Engineer: The target is a DUF732 domain-containing protein from Mycobacteriaceae: MRASIPAVASVSFSLILAATASADTDDEVFLQKLANDGIREFPHPLVQEGHSICHTIDLGPSGGGYVPDVLDRMSQTFHQWLTHQQTADLVVDSVLAYCPYDRDKLNF

The starting nanobody, numbered sequentially rather than by an antibody scheme, is: QVQLQESGGGLVQAGGSLRLSCAASGNTSGINFMGWYRQAPGKEREFVAGIYGDEIGYADSVKGRFTISRDNAKNTVYLQMNSLKPEDTAVYYCAAGREVFTIDYWGQGTQVTVSS

Co-folded model of the target and the binder:
Amino acid sequence: MRASIPAVASVSFSLILAATASADTDDEVFLQKLANDGIREFPHPLVQEGHSICHTIDLGPSGGGYVPDVLDRMSQTFHQWLTHQQTADLVVDSVLAYCPYDRDKLNF
Amino acid sequence: QVQLQESGGGLVQAGGSLRLSCAASGNTSGINFMGWYRQAPGKEREFVAGIYGDEIGYADSVKGRFTISRDNAKNTVYLQMNSLKPEDTAVYYCAAGREVFTIDYWGQGTQVTVSS
Repeated sequence: MRASIPAVASVSFSLILAATASADTDDEVFLQKLANDGIREFPHPLVQEGHSICHTIDLGPSGGGYVPDVLDRMSQTFHQWLTHQQTADLVVDSVLAYCPYDRDKLNF
Repeated sequence: QVQLQESGGGLVQAGGSLRLSCAASGNTSGINFMGWYRQAPGKEREFVAGIYGDEIGYADSVKGRFTISRDNAKNTVYLQMNSLKPEDTAVYYCAAGREVFTIDYWGQGTQVTVSS
């Protein structure tokens, strides 16, 4: 006798959809900015990195968020994949997409 | 520790094809990125192609000509290189790491030489 499994879609969708739409919108803006700067590969890791950059900058200089120090560390991380200019563009694009309230910190 | 062993390099005429393999051994449970970099004489090592999770990336110079693939059962990645050009001449290095942006392990490299 075959066991039948009813297909039941039971997902609370309204909160999930709102969070997904918001994340997709900010992520789409971010990824478009990166594409304009010639950075197109590995979009999921790049989105994660953009949020991490903003989190770090939010901590302020005492937490490692002084933007020149962030740039130095990221240049060492990305030097075999990104040019120095593309690394700087990644930081700027992260701020503009995810933490625009930190924009003035880019004027160091 | 992870060991990476490349194979499949050699001499080929322009327009030809090669397939590189890289087998990973040891404790690979934390490896999320595997891919290929290359270093031509007098140049810095540069990204060629890679796989991170379900995402695949290529350098602009090889898009449409090279294809990366993975056999998870063998912990092996392959680079199919078609329409080879003299500019593709380099030592090709397998690379692996926990993240796409930070390489924890490098292979010894395999020479690819494309003659005109």

Analyst: All structures and binding outcomes here are computed predictions, not measurements.

Engineer: The first round is T102R, in CDR3, where the binder's Thr102 only grazes target Thr77. Would it hurt the binder's grip?

Analyst: No, it is predicted to improve it. Arg102 rests against target Thr77 and forms a salt bridge with Glu49, probably helping through a reach and charge that threonine lacks. This becomes the template, the best design so far, on which further changes are made.

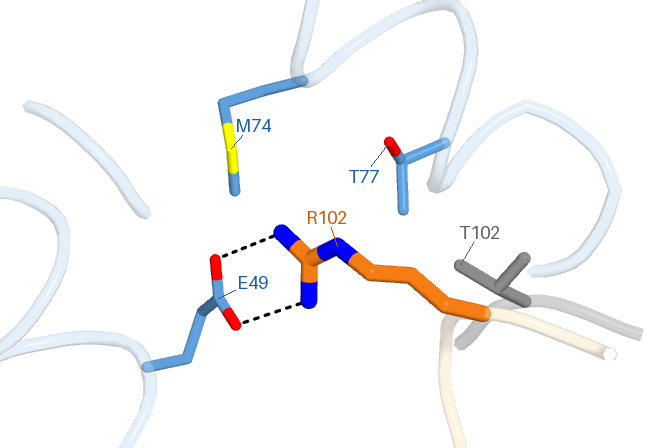
T102R beside target Glu49, Met74 and Thr77, with the old side chain gray, the new one orange and target residues blue. In every panel, a dashed line is a polar contact in that particular model; the text goes by what most predictions agree on, which may be fewer bonds.

Engineer: Binder Tyr52 and Val100 both contact target Phe42 and Pro45, while binder Ile56 skims Glu41 and Phe42. Can you tell me whether Y52D, I56T and V100F together damage the interface?

Analyst: Yes, predicted binding suffers. Asp52 and Thr56 keep the old contacts. Phe100 additionally reaches target Leu46, Phe78 and Trp81, while binder Phe101 trades Leu46 and Trp81 for Glu49 and Thr77. The adjacent rings may compete for one hydrophobic patch, though no change is isolated.

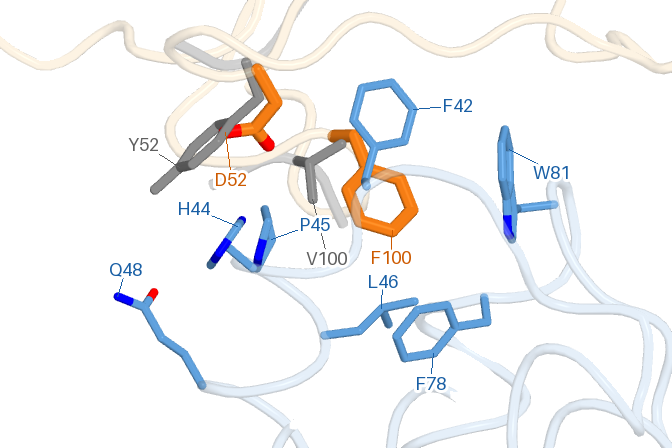
V100F and Y52D near target Phe42, Pro45 and Trp81.

Engineer: Binder Tyr52 touches target Phe42 and Pro45, Phe101 sits against target Pro45, Leu46, Phe78 and Trp81, and Arg102 pairs with target Glu49. With Y52F, F101E and R102Q, would binding remain the same?

Analyst: No, it is expected to decrease. Phe52 keeps both contacts, but Gln102 loses the salt bridge, and Glu101 gives up most of the hydrophobic patch and approaches target Glu49. Lost packing and charge repulsion could both contribute.

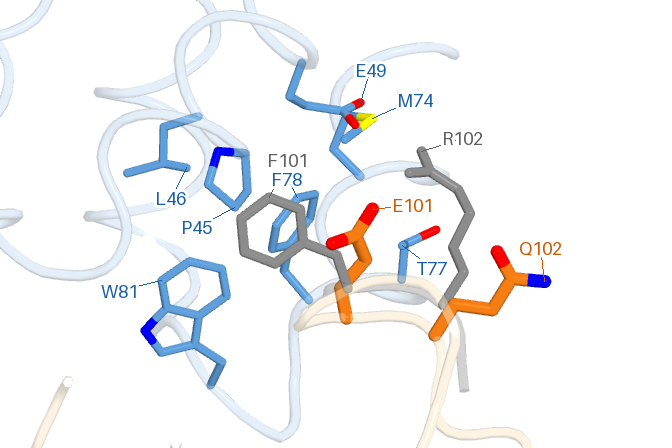
F101E and R102Q near target Glu49, Thr77 and Phe78.

Engineer: Binder Val100 lies against target Phe42 and Pro45. Would V100H loosen the grip?

Analyst: Yes, modelled binding weakens. His100 hydrogen-bonds to target Glu49 instead, and binder Arg102 loses Glu49 and Thr77. One hydrogen bond seems a poor exchange for nonpolar packing and a salt bridge.

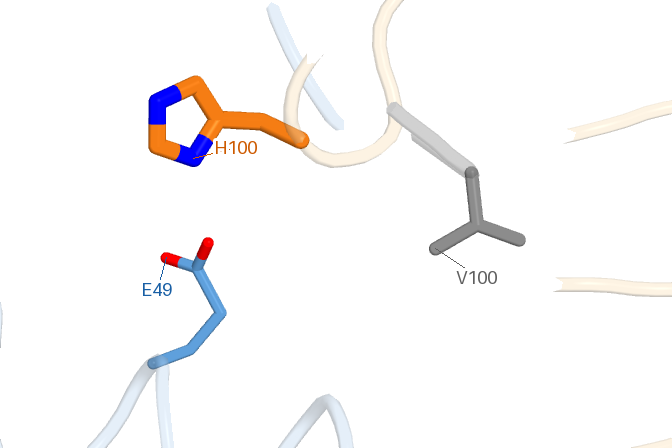
V100H near target Glu49, with the old binder laid onto the new pose.

Engineer: Does F101P damage the interface, given that the binder's ring contacts target Pro45, Leu46, Phe78 and Trp81?

Analyst: Yes, predicted binding suffers badly, and the binder cannot be placed reliably. In this template, proline probably leaves too much of that hydrophobic patch uncovered.

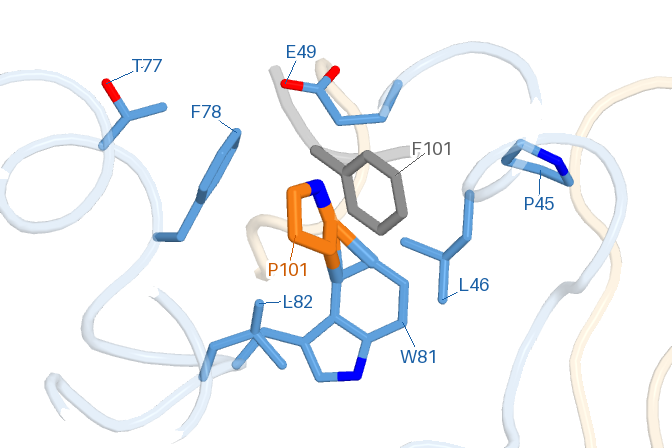
F101P near target Pro45, Leu46, Phe78 and Trp81.

Engineer: Binder Ile56, in CDR2, only brushes target Glu41 and Phe42. If I56T were the sole difference from the template, would binding stay the same?

Analyst: Yes, it is predicted to stay about the same. Thr56 touches them just as lightly, suggesting this side chain contributes little. The template keeps isoleucine.

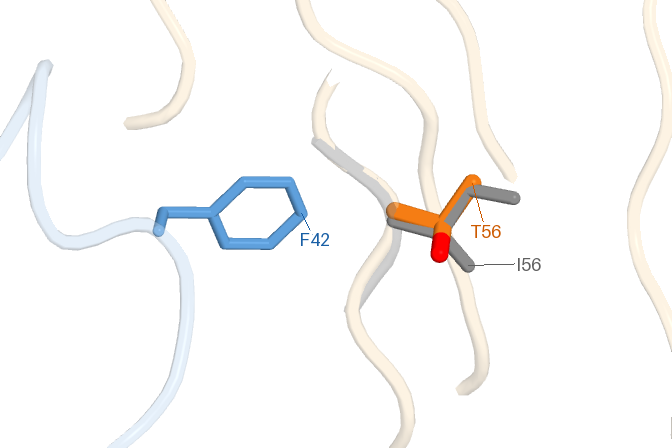
I56T beside target Phe42.

Engineer: Binder Glu55 lies along target Phe42, Pro43 and His44, hydrogen-bonding to the His44 backbone. Would E55L hurt the grip?

Analyst: Yes, expected binding weakens sharply, with no dependable pose. Leucine's side chain cannot make that hydrogen bond, which may anchor CDR2.

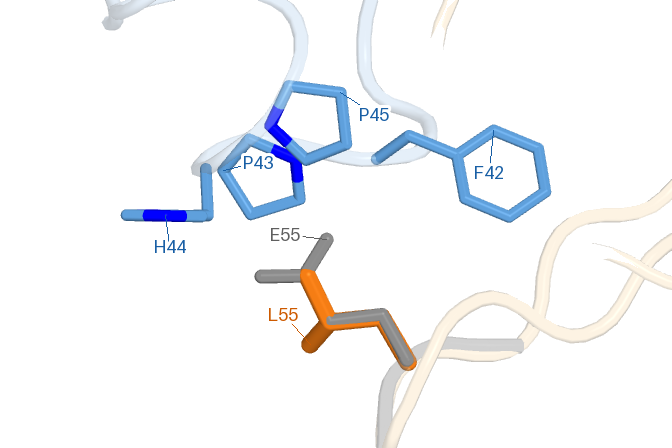
E55L laid onto the earlier pose, near target Phe42, Pro43 and His44.

Engineer: Binder Gly57 has only glancing contact with target Glu41 and Phe42. Can you tell me whether G57N harms the interface?

Analyst: Yes, predicted binding suffers greatly, and no convincing arrangement emerges. Such light contacts don't explain it, but there may be no room for a side chain, or the backbone may need glycine's flexibility.

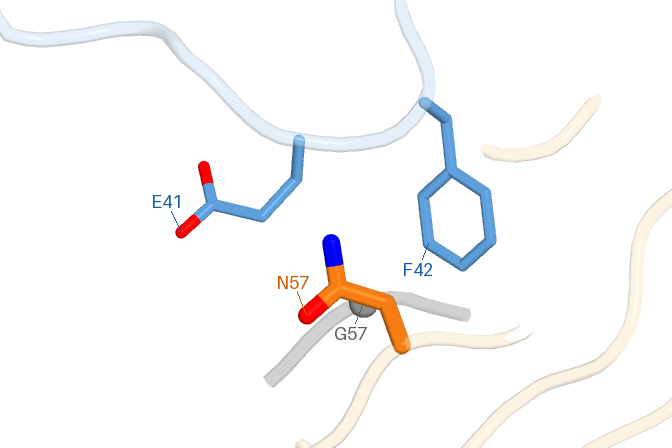
G57N beside target Glu41 and Phe42.

Engineer: Binder Gly53 has no lasting contact, Val100 touches target Phe42 and Pro45, and Phe101 covers target Pro45, Leu46, Phe78 and Trp81. With G53R, V100F and F101P, would binding remain the same?

Analyst: No, it is predicted to increase, making this the template. Phe100 contacts target Phe42, Pro45 and Trp81, Pro101 meets target Thr77, Phe78 and Trp81, and Arg53 grazes target His44, although binder Arg102 loses its salt bridge. Since F101P alone fares badly, a ring at 100 may replace the one removed from 101. Arg53's share cannot be separated out.

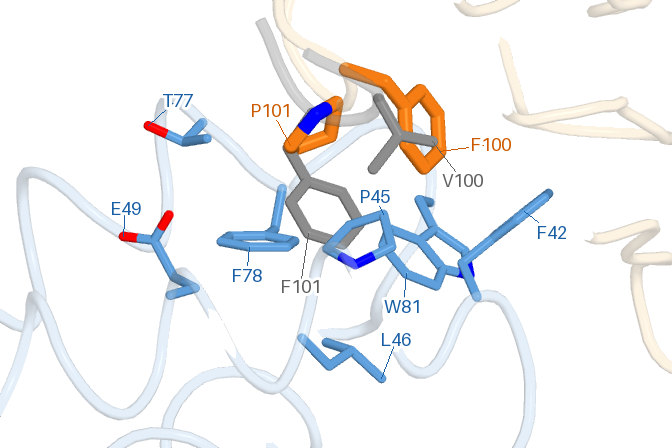
F101P and V100F near target Phe42, Phe78 and Trp81.

Engineer: Binder Gly57 still only skims target Glu41 and Phe42. Would G57N hurt this template's grip?

Analyst: Yes, modelled binding again drops steeply, without a trustworthy pose. The need for glycine appears independent of the CDR3 rearrangement.

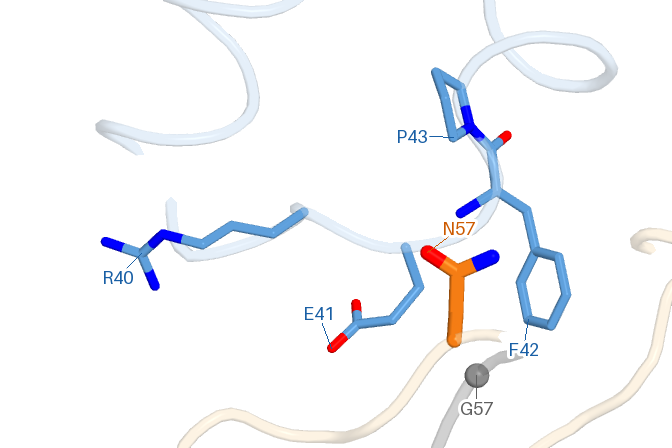
G57N near target Arg40, Glu41, Phe42 and Pro43.

Engineer: Binder Tyr52 now contacts target Phe42, His44 and Pro45. Binder Arg53 brushes that histidine, and Glu55 bonds to its backbone. Do Y52L, R53K and E55D damage the interface?

Analyst: Yes, predicted binding suffers heavily. All three positions lose target His44, and binder Phe47 loses its backbone hydrogen bond with target Gln80. Asp55 touches only target Phe42 and may be too short to anchor the loop, though the other changes could matter too.

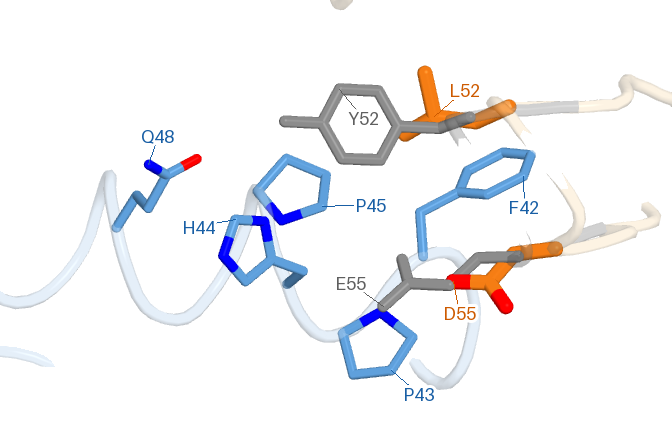
E55D and Y52L near target Phe42, His44 and Pro45.

Engineer: If the only difference were Y52F, where the binder's tyrosine meets target Phe42, His44 and Pro45, would binding stay the same?

Analyst: No, it is expected to decrease. Phe52 keeps target Phe42 and Pro45 but loses His44. Only the hydroxyl is removed, suggesting that a polar group is useful here.

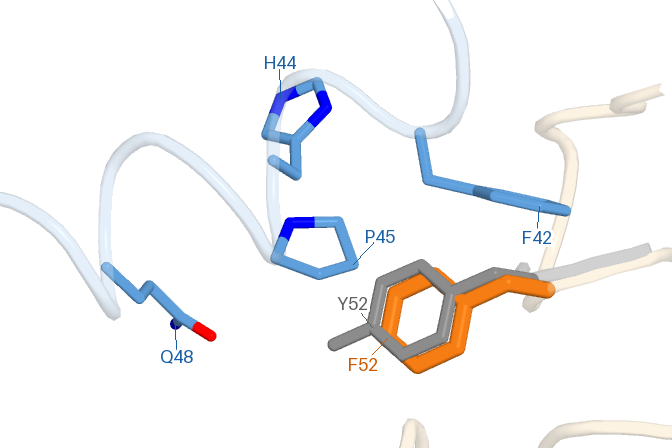
Y52F beside target Phe42, His44 and Pro45.

Engineer: Binder Arg98, in CDR3, makes no consistent target contact. Would R98E weaken the grip?

Analyst: No, predicted binding holds about steady, although binder Pro101 loses target Thr77. Glu98 also stays clear of the target, probably explaining why the charge reversal is tolerated. The template keeps Arg98.

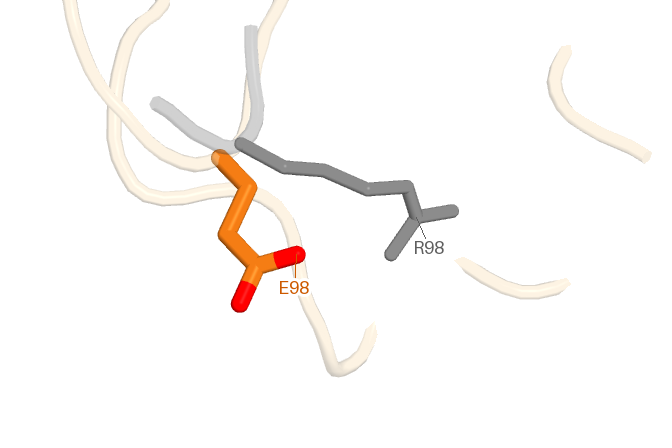
R98E, with no target residue close enough to draw.

Engineer: Binder Tyr58 hydrogen-bonds through its backbone to target Glu41. Can you say whether Y58K damages the interface?

Analyst: Yes, computed binding suffers. The backbone bond survives and binder Phe33 gains contact with target Phe42, but binder Asp60 now sits near target Glu41. Repulsion between those acids may contribute.

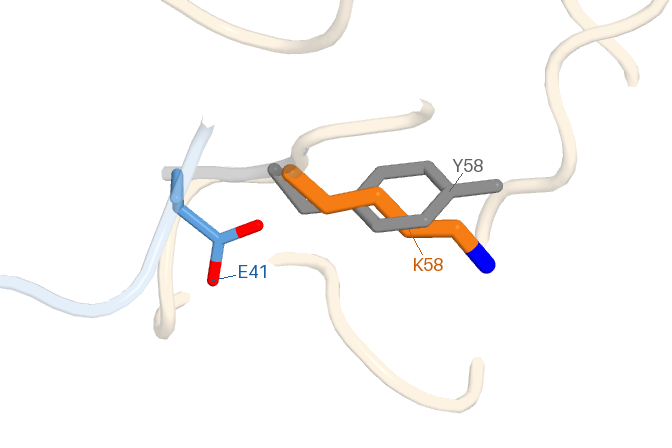
Y58K beside target Glu41.

Engineer: Binder Tyr52 still rests against target Phe42, His44 and Pro45. With Y52D alone, would binding remain the same?

Analyst: No, it is predicted to increase, and this becomes the template. Asp52 keeps target Phe42 and Pro45, while binder Arg102 regains its salt bridge with target Glu49. A small polar residue may let the loops settle better. That suggests the second round's setback comes from the combination surrounding Y52D.

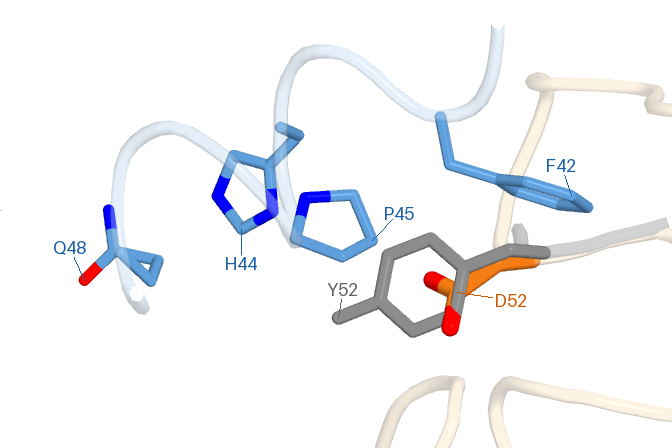
Y52D near target Phe42, His44 and Pro45.

Engineer: Binder Asp52 touches target Phe42 and Pro45, Tyr58 bonds to target Glu41, and Arg102 pairs with target Glu49. Would D52E, Y58H and R102K hurt the grip?

Analyst: Yes, predicted binding weakens greatly, leaving no reliable pose to inspect. The charges at 52 and 102 are preserved, so length and shape may matter, but no single change can be blamed.

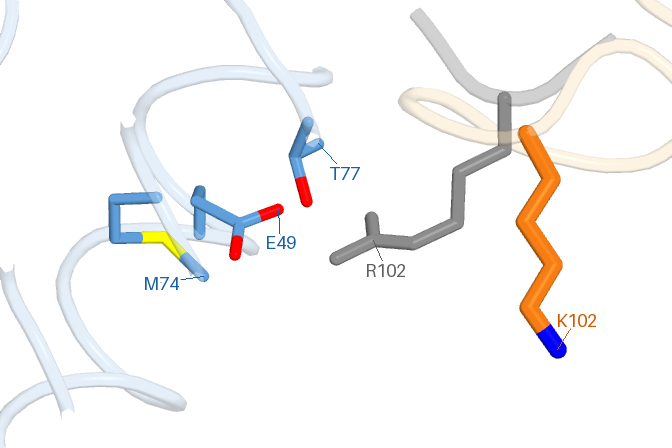
R102K laid onto the earlier pose, near target Glu49, Met74 and Thr77.

Engineer: Does D52I, where the binder's aspartate meets target Phe42 and Pro45, damage the interface?

Analyst: Yes, modelled binding suffers. Ile52 keeps both contacts, but binder Arg102 loses its salt bridge. As with phenylalanine, a nonpolar residue here seems to seat the binder less well.

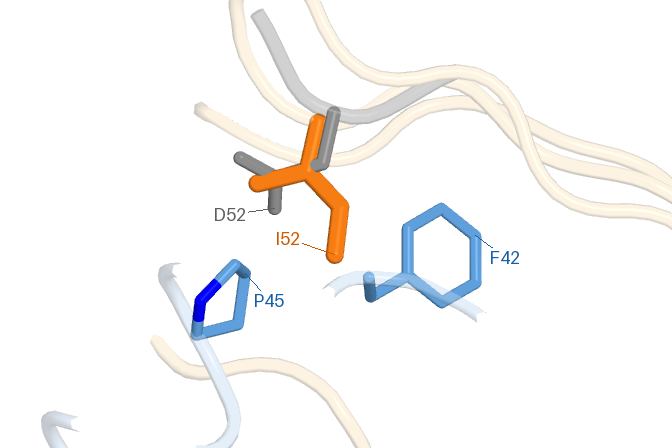
D52I beside target Phe42 and Pro45.

Engineer: Binder Glu99 hydrogen-bonds to target His44 and touches Pro45. If E99R were the only change, would binding stay the same?

Analyst: Yes, predicted binding is about level. Arg99 keeps target Pro45, adds Gln48 and forms a salt bridge with Glu49. Losing the His44 bond and bringing binder Asp60 near target Glu41 may offset those gains. The template keeps Glu99.

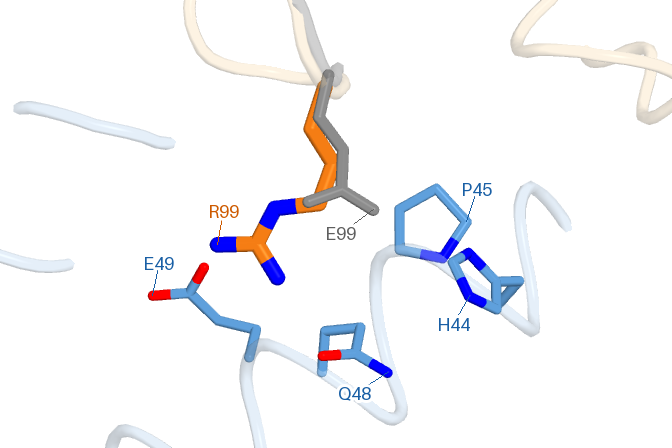
E99R near target His44, Pro45, Gln48 and Glu49.

Engineer: Binder Glu55 bonds to target His44, Gly57 skims target Glu41 and Phe42, and Arg102 pairs with target Glu49. Would E55Q, G57H and R102M hurt the grip?

Analyst: Yes, expected binding falls sharply, and the binder's placement is uncertain. Replacing the glycine might suffice, judging by G57N, but altering the anchor and removing the salt bridge could also contribute.

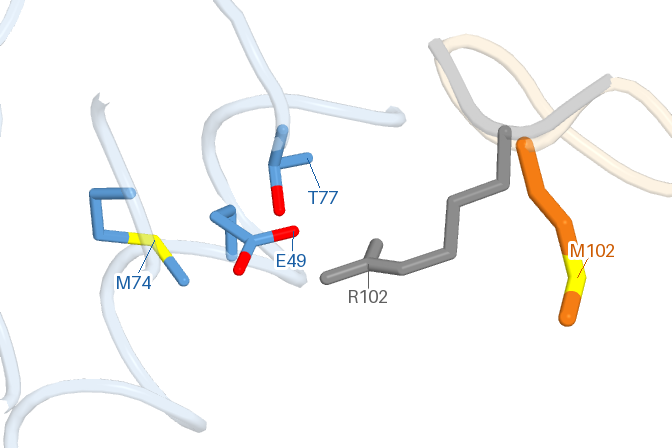
R102M laid onto the earlier pose, near target Glu49, Met74 and Thr77.

Engineer: Which design comes out best overall?

Analyst: The template carrying Y52D, G53R, V100F, F101P and T102R has a confidently modelled interface and is predicted to bind far better than the start: QVQLQESGGGLVQAGGSLRLSCAASGNTSGINFMGWYRQAPGKEREFVAGIDRDEIGYADSVKGRFTISRDNAKNTVYLQMNSLKPEDTAVYYCAAGREFPRIDYWGQGTQVTVSS

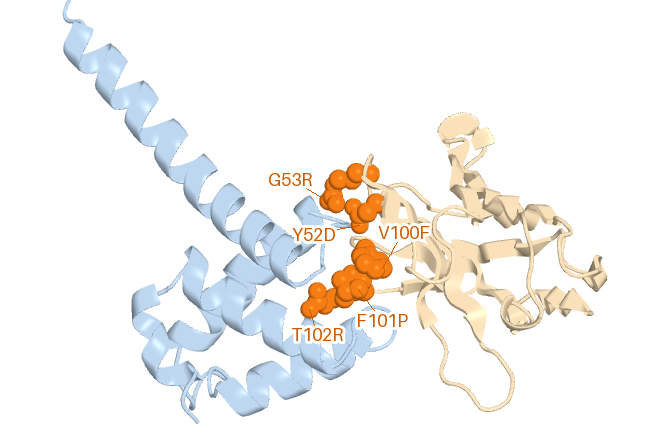
The whole final complex, with the target pale blue, the binder pale orange and side chains differing from the start as orange spheres.

Engineer: What does this target want from a binder?

Analyst: The predictions favor nonpolar cover for target Phe42, Phe78 and Trp81, supplied in CDR3 by Phe100 and Pro101, with Arg102 reaching target Glu49. In CDR2, they favor a small polar Asp52, Glu55 bonding to the backbone of target His44, glycine at 57 and tyrosine at 58. The unvaried framework also takes part, with Phe47 against target Phe42 and Trp81, Tyr37 and Arg45 at target Gln80, and Lys63 paired with target Glu41.

Binder positions 56, 98 and 99 tolerate the changes tried. The predictions disfavor nonpolar residues at 52, replacing Glu55 or Gly57, and histidine at 100. They also suggest keeping acids away from target Glu41 and Glu49, and having one phenylalanine across binder positions 100 and 101, rather than two or none.